Side-chain replacements in a nanobody directed at FliT

The site on the flagellar protein FliT from Burkholderiales is a largely helical surface where nonpolar side chains lie among acidic and basic ones. A binder must cover the nonpolar groups while leaving nearby charges either paired or open to water. The structures and binding effects described here all come from computation, and none has been measured.

Target sequence: MNANEVLAMYENLAGLTRQMSEAAKAGDWNEFANLNVEAKVEARSAAAGMPALEGAQRLRKIDLLKQLMANDRAIRDVTEPFDGQLDRALQAH

Starting nanobody (VHH) sequence: QVQLVESGGGLVQAGGSLRLSCAASGSISDFYAMGWYRQAPGKQRELVAAILRGGSTVYADSVKGRFTLSRDNAKNTVYLQMNSLKPEDTAVYYCNVMDINGYWGQGTQVTVSS

Predicted starting complex, target first:
Amino acid sequence: MNANEVLAMYENLAGLTRQMSEAAKAGDWNEFANLNVEAKVEARSAAAGMPALEGAQRLRKIDLLKQLMANDRAIRDVTEPFDGQLDRALQAH
Amino acid sequence: QVQLVESGGGLVQAGGSLRLSCAASGSISDFYAMGWYRQAPGKQRELVAAILRGGSTVYADSVKGRFTLSRDNAKNTVYLQMNSLKPEDTAVYYCNVMDINGYWGQGTQVTVSS
Repeated sequence: MNANEVLAMYENLAGLTRQMSEAAKAGDWNEFANLNVEAKVEARSAAAGMPALEGAQRLRKIDLLKQLMANDRAIRDVTEPFDGQLDRALQAH
Repeated sequence: QVQLVESGGGLVQAGGSLRLSCAASGSISDFYAMGWYRQAPGKQRELVAAILRGGSTVYADSVKGRFTLSRDNAKNTVYLQMNSLKPEDTAVYYCNVMDINGYWGQGTQVTVSS
């Protein structure tokens, strides 16, 4: 990948993970799952390795990574609420 | 790296049951949910069932009351019990870990004959 392709990937991932957080908050798990597949496809390019970024491009990458982390946290707030842990221990399947 | 291993598919008569399982071969430390998709030929992939990290389950309307998803927390394994199977349940069933990492099963064929 080149530097522009790396940034495009992170921009796409930031957008996809934001949409995932919105779908999770809305309880739209089919849309969440579809968006997650798209995010995994987008992220596969990174498996081949990525160039180091410098200057403004490195700063933009850092900002996009912060957005990804915020979106990830928002999703986890919906998917890991403590209130379900006791119920699991008491419920039979 | 982590790999997902699916099993339990096969051929079954309408009204019958199958149990699918999906086991992670390594440690999965950060995920949102685990579950099953299915895709029939010529159709869009659809979510069948998922269990959220916190333990809540979700099901497609078409399978509610017939399919039950459960998780073995100690093994990072999910099971899909499929009862009262119908021909329209015929598809390739894929196990998936919903996260930003690229975990994806190879799929297991389920065929329901009339």

Numbering is sequential along each chain and follows no antibody scheme. Target residues are labelled as such; all others belong to the binder, whose binding loops are CDR1, CDR2 and CDR3.

Initially, Tyr32 of CDR1 lies against target Met20, Phe32, Asp72, Ile75 and Arg76, and Asp30 forms a salt bridge with that arginine. CDR2 meets target Trp29, Thr79 and Glu80, while CDR3 meets target Phe32, Ala33, Asn36 and Lys40. Each variant is built from the running best, beginning with this design.

(1) The Tyr32Trp + Ile100Trp variant is predicted to engage the target more strongly than the starting design, and becomes the running best. Trp32 keeps a hydrogen bond to target Asp72 and extends to target Thr79. In CDR3, Ile100 only grazes the target, whereas Trp100 rests against target Thr17, Leu68 and Asp72. The binder shifts, giving up some contacts, including the Val97 backbone hydrogen bond to target Lys40. The larger rings probably bury more surface, though neither can be credited alone.

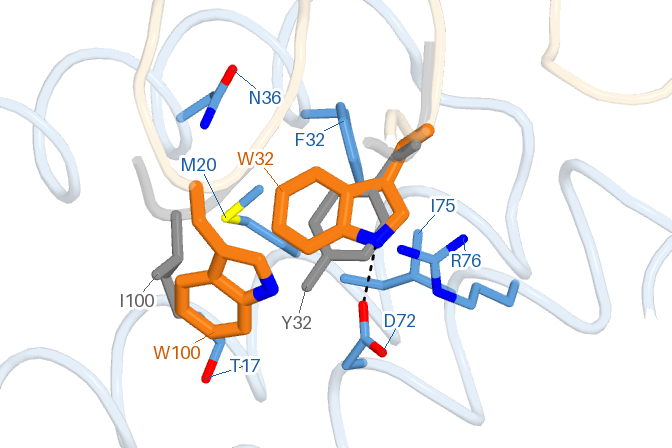
Tyr32Trp + Ile100Trp near target Thr17, Met20, Phe32 and Asp72, with old side chains gray, new ones orange and target residues blue. Throughout, dashed lines are the polar contacts of just the one model drawn; the text follows the consensus of the predictions, so the two can differ.

(2) For modelled binding, Arg53Trp + Gly54Tyr + Met98Thr is severely detrimental. In the running best, Arg53 pairs with target Glu80, Gly54 shares a backbone hydrogen bond with target Thr79, and Met98 touches target Phe32. The variant cannot be placed reliably on the target, so lost charge pairing, crowding and reduced nonpolar contact are only possible causes.

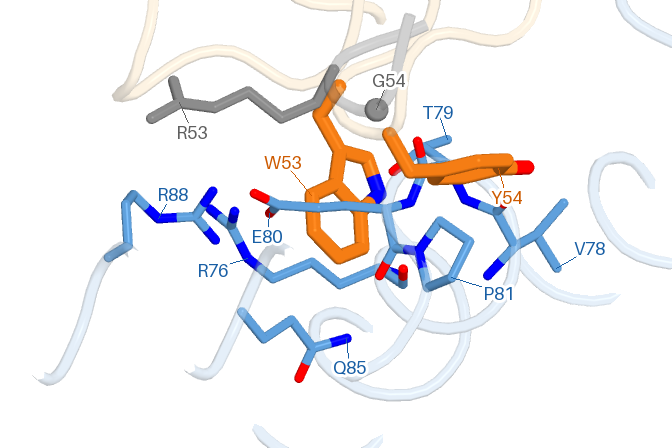
Arg53Trp + Gly54Tyr, overlaid on the earlier pose, near target Arg76, Thr79 and Glu80.

(3) Carrying Leu52Val + Asn96Phe + Trp100Phe, the computed complex appears far less stable than the running best. No dependable binding geometry emerges. Shrinking Leu52, which meets target Trp29 and Thr79, together with Trp100 may loosen two patches at once. Asn96 has no consistent contact in the running best, but a ring there could be hard to accommodate.

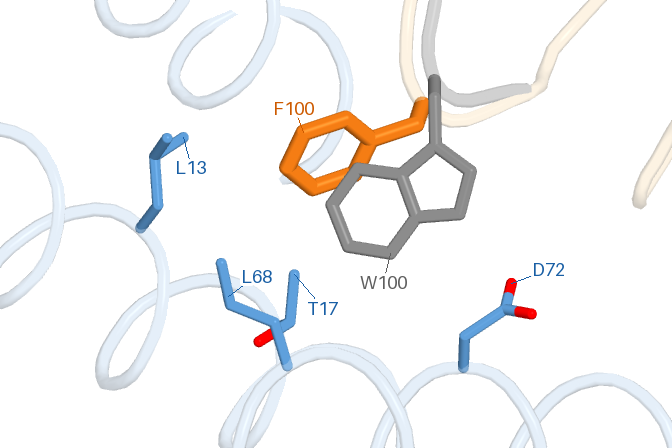
Trp100Phe beside target Leu13, Thr17, Leu68 and Asp72.

(4) The Arg53Asn variant is expected to bind less strongly than the running best. Asn53 touches target Thr79 but lacks the arginine's packing and salt bridge with target Glu80. That pairing seems to outweigh any repulsion between Arg53 and the nearby target Arg88.

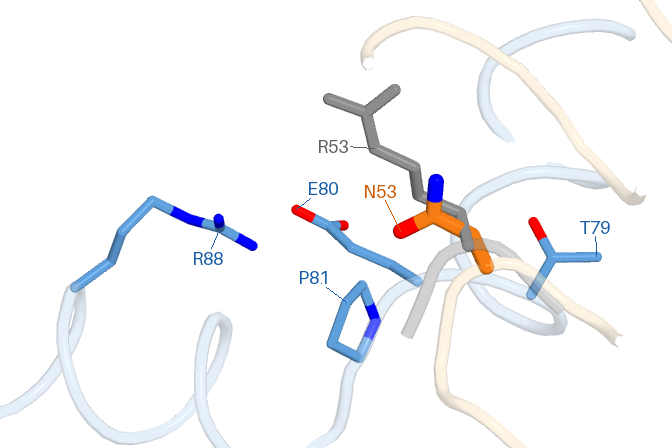
Arg53Asn beside target Thr79, Glu80 and Arg88.

(5) As far as predicted binding goes, Asp99Ala is beneficial, and it is carried forward. Both residues hydrogen-bond to target Asn36 through the backbone, so the contacts do not explain the gain. Alanine may avoid the cost of drawing an unpaired carboxylate partly out of water.

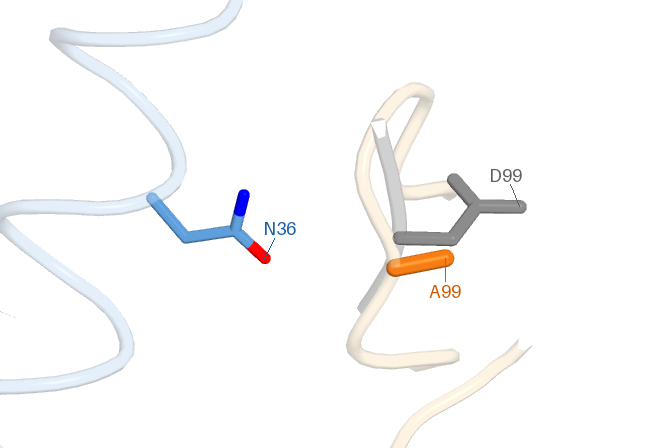
Asp99Ala beside target Asn36.

(6) With Ala99Thr + Trp100Thr + Gly102Lys, the modelled complex appears much less stable than the running best. Its geometry is uncertain. Threonine is probably too small to reproduce the packing of Trp100. The other replacements could disturb the backbone hydrogen bonds from Ala99 to target Asn36 and from Gly102 to target Lys40.

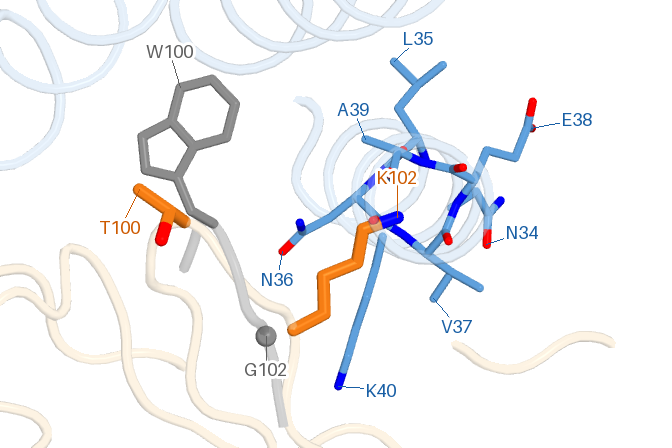
Trp100Thr + Gly102Lys, overlaid on the earlier pose, near target Asn36, Val37 and Lys40.

(7) The Asp30Glu + Phe31Trp + Gly54Leu variant is predicted to engage the target far less strongly than the running best. It adopts no trustworthy pose, leaving the cause open. All three side chains grow, which might misalign the salt bridge to target Arg76 or obstruct the backbone's approach to target Thr79.

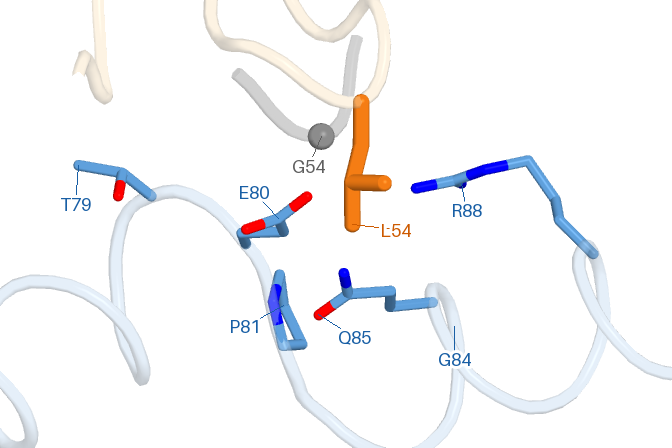
Gly54Leu, overlaid on the earlier pose, near target Thr79, Glu80 and Pro81.

(8) For computed affinity, Val58Phe is detrimental. Either CDR2 side chain lies against target Trp29, but with phenylalanine present, Met98 loses contact with that tryptophan. The extra bulk reaches no new partner and may unsettle the local packing.

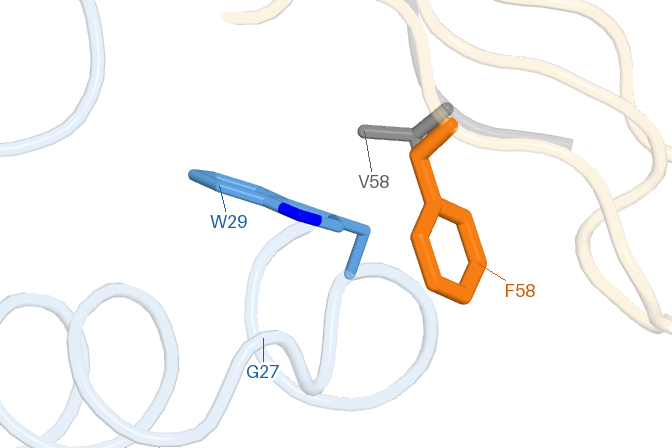
Val58Phe beside target Gly27 and Trp29.

(9) Carrying Phe31Leu + Gly54Arg, the predicted complex appears far less stable than the running best. Position 31 stays marginal, brushing target Glu80 instead of target Arg76. Arg54 keeps the backbone bond to target Thr79, hydrogen-bonds to the backbone of target Val78 and leans on target Thr79 and Pro81. Framework Leu47 loses contact with target Trp29, but the contacts do not readily explain so large a decline.

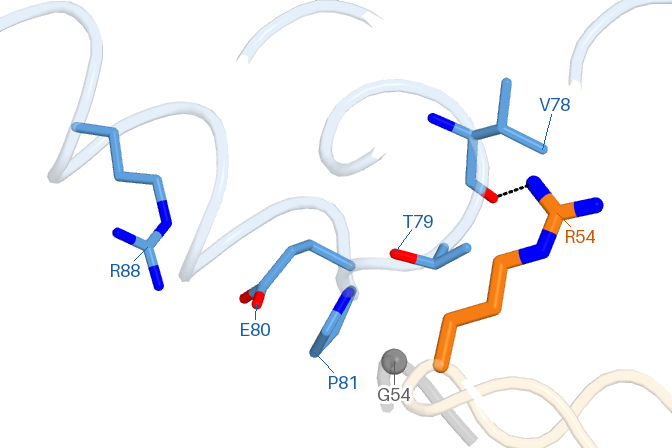
Gly54Arg beside target Val78, Thr79 and Pro81.

(10) The Leu52Gln + Met98Ser variant is expected to bind much more weakly than the running best. Between them, the original side chains cover target Trp29, Phe32 and Thr79. Polar substitutes probably suit this largely aromatic surface poorly, although there is no reliable structure to inspect.

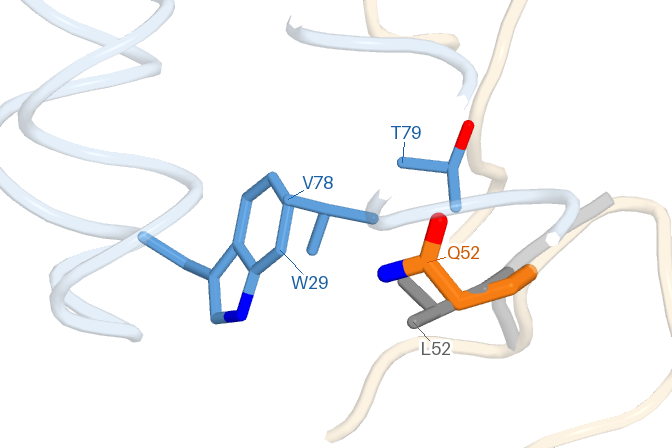
Leu52Gln, overlaid on the earlier pose, near target Trp29, Val78 and Thr79.

(11) In terms of predicted binding, Arg53Gly + Gly54Glu + Asn101His is strongly detrimental. The binder's placement is unresolved. Removing the arginine that pairs with target Glu80 and adding an acid next door could turn attraction into repulsion. Asn101, which only skims target Lys40, has little contact to lose.

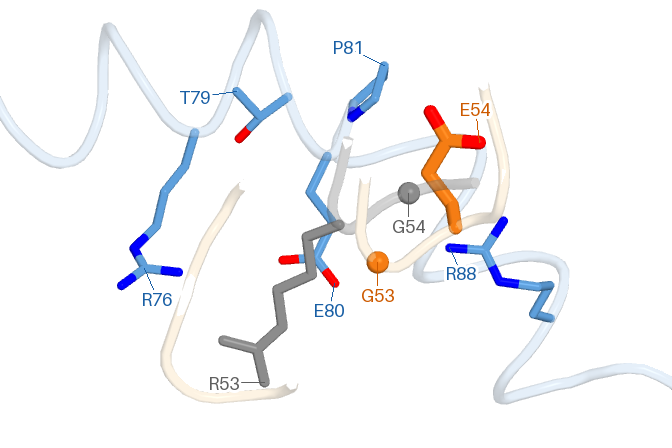
Arg53Gly + Gly54Glu, overlaid on the earlier pose, near target Thr79, Glu80 and Arg88.

(12) With Gly54Asp + Met98Leu + Asn101Glu, the computed complex appears far less stable than the running best. New contacts cannot be assigned with confidence. Asp54 may sit uncomfortably close to target Glu80, and branched leucine may fit target Trp29 and Phe32 less well than flexible methionine.

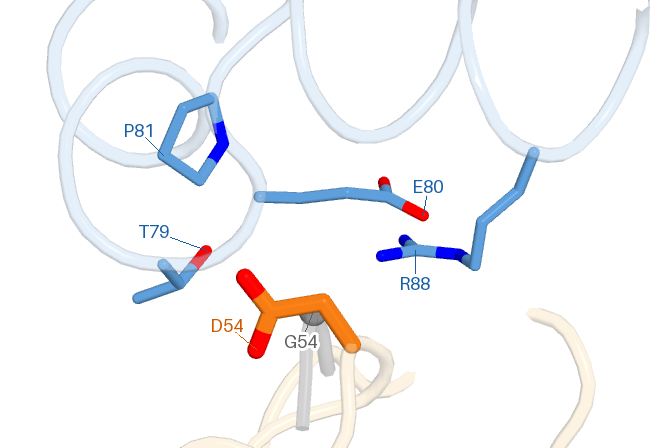
Gly54Asp, overlaid on the earlier pose, near target Thr79, Glu80 and Pro81.

(13) The Trp32Tyr + Gly54Lys variant is modelled as engaging the target far less strongly than the running best. Tyr32 keeps the hydrogen bond to target Asp72 but loses target Met20, and Trp100 loses its own hydrogen bond to target Asp72. Lys54 retains the backbone bond and adds contacts along target Val78 to Pro81. As with arginine, these additions apparently fail to compensate.

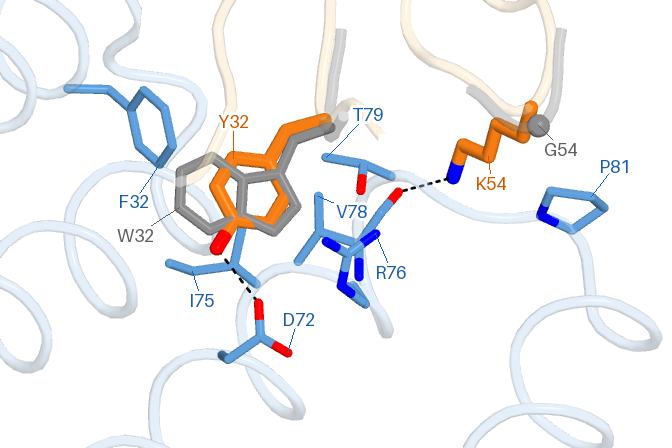
Trp32Tyr + Gly54Lys near target Phe32, Asp72, Val78 and Thr79.

(14) As far as expected binding goes, Ala99Leu is detrimental. The backbone bond to target Asn36 persists, and leucine finds no additional partner. Contacts rearrange elsewhere: Tyr37 moves its hydrogen bond from the backbone of target Trp29 to that of target Ala33, and Met98 and Trp104 lose packing. The bulk may alter how the binder sits.

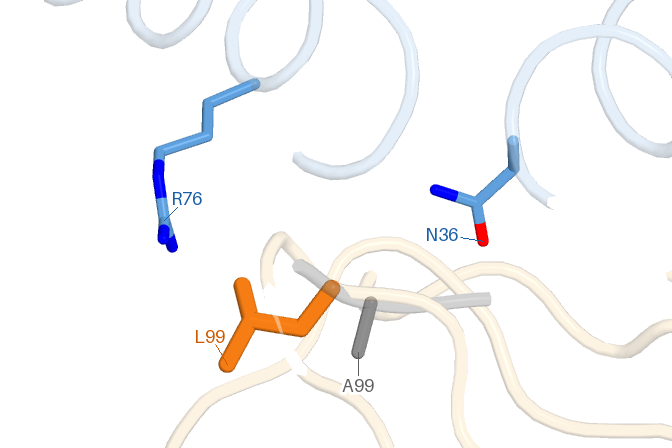
Ala99Leu with target Asn36 and Arg76.

(15) Carrying Met34Val + Val58Phe + Asn101Asp, the modelled complex appears more stable than the running best, and all three replacements are kept. Asp101 forms a salt bridge with target Arg44, which also gains a backbone hydrogen bond from Gly102 and packing from Tyr103. Val97 regains its bond to target Lys40, while some contacts with target Trp29 and Asn30 disappear. Position 34 makes no consistent contact before or after, and Phe58 still meets target Trp29. Since Val58Phe alone is unfavorable, the new charge pair is a plausible source of the gain, but no variant isolates it.

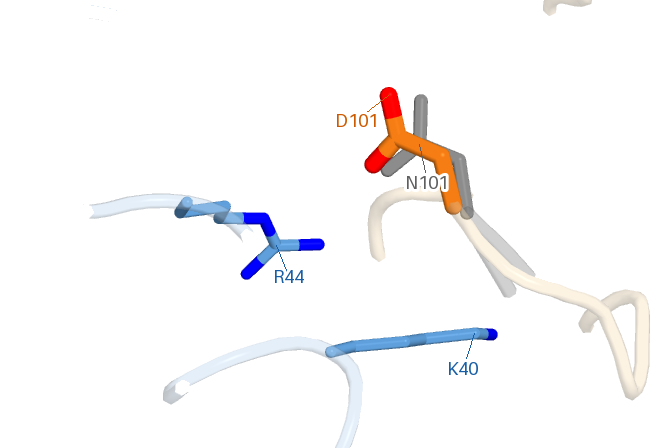
Asn101Asp beside target Lys40 and Arg44.

(16) The Phe31His + Trp100Asn variant is predicted to bind far less strongly than the running best. His31 loses a faint contact with target Arg76. Asn100 leaves target Thr17, Leu68 and Asp72 and merely grazes target Lys40. The salt bridges of Asp30 and Asp101 also vanish, suggesting that the large ring helps seat both loops, though His31 may contribute.

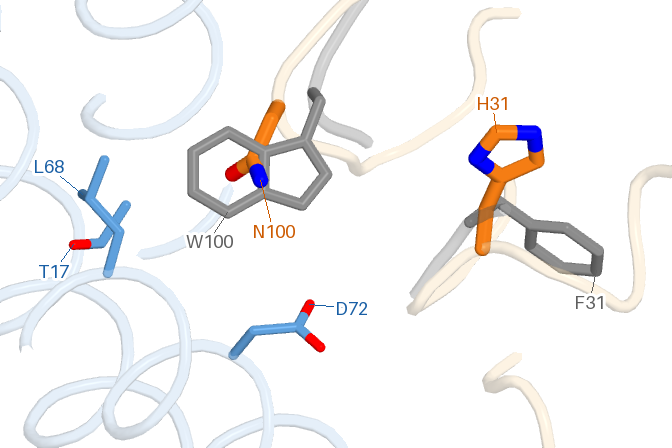
Phe31His + Trp100Asn with target Thr17, Leu68 and Asp72.

The best design overall is variant 15, which carries Tyr32Trp + Met34Val + Val58Phe + Asp99Ala + Ile100Trp + Asn101Asp. Its predicted binding is far better than that of the starting design, and its interface is modelled with confidence.

Final sequence: QVQLVESGGGLVQAGGSLRLSCAASGSISDFWAVGWYRQAPGKQRELVAAILRGGSTFYADSVKGRFTLSRDNAKNTVYLQMNSLKPEDTAVYYCNVMAWDGYWGQGTQVTVSS

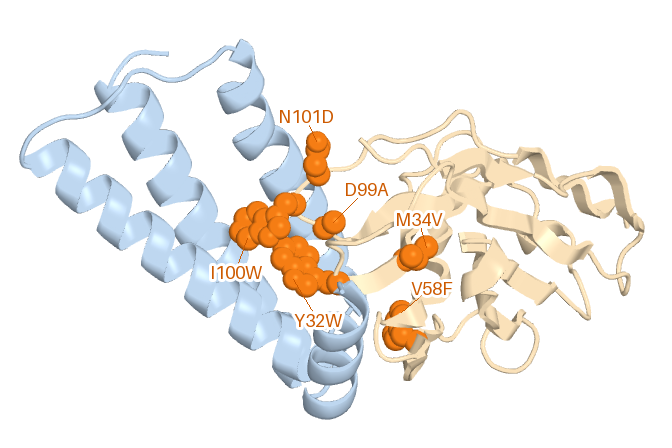
The whole final complex, with the target pale blue, the binder pale orange and side chains that differ from the start as orange spheres.

The predictions favor tryptophans at binder positions 32 and 100, the first against target Met20, Phe32 and Ile75 with a hydrogen bond to target Asp72, the second against target Thr17 and Leu68. They also favor nonpolar cover for target Trp29 and Phe32, supplied by Leu47, Leu52 and Met98. Complementary charges surround this packing: Asp30 for target Arg76, Arg53 for target Glu80 and Asp101 for target Arg44. Where the backbone makes the contact, at Gly54 and Ala99, small residues fare best. Val34 and Phe58 have no demonstrated benefit of their own.

Single replacements argue against giving up the Arg53 salt bridge or placing aspartate or leucine at position 99. Less directly, because the evidence comes from combined replacements, the predictions disfavor shrinking Trp100, making positions 52 and 98 polar, or adding a side chain at position 54.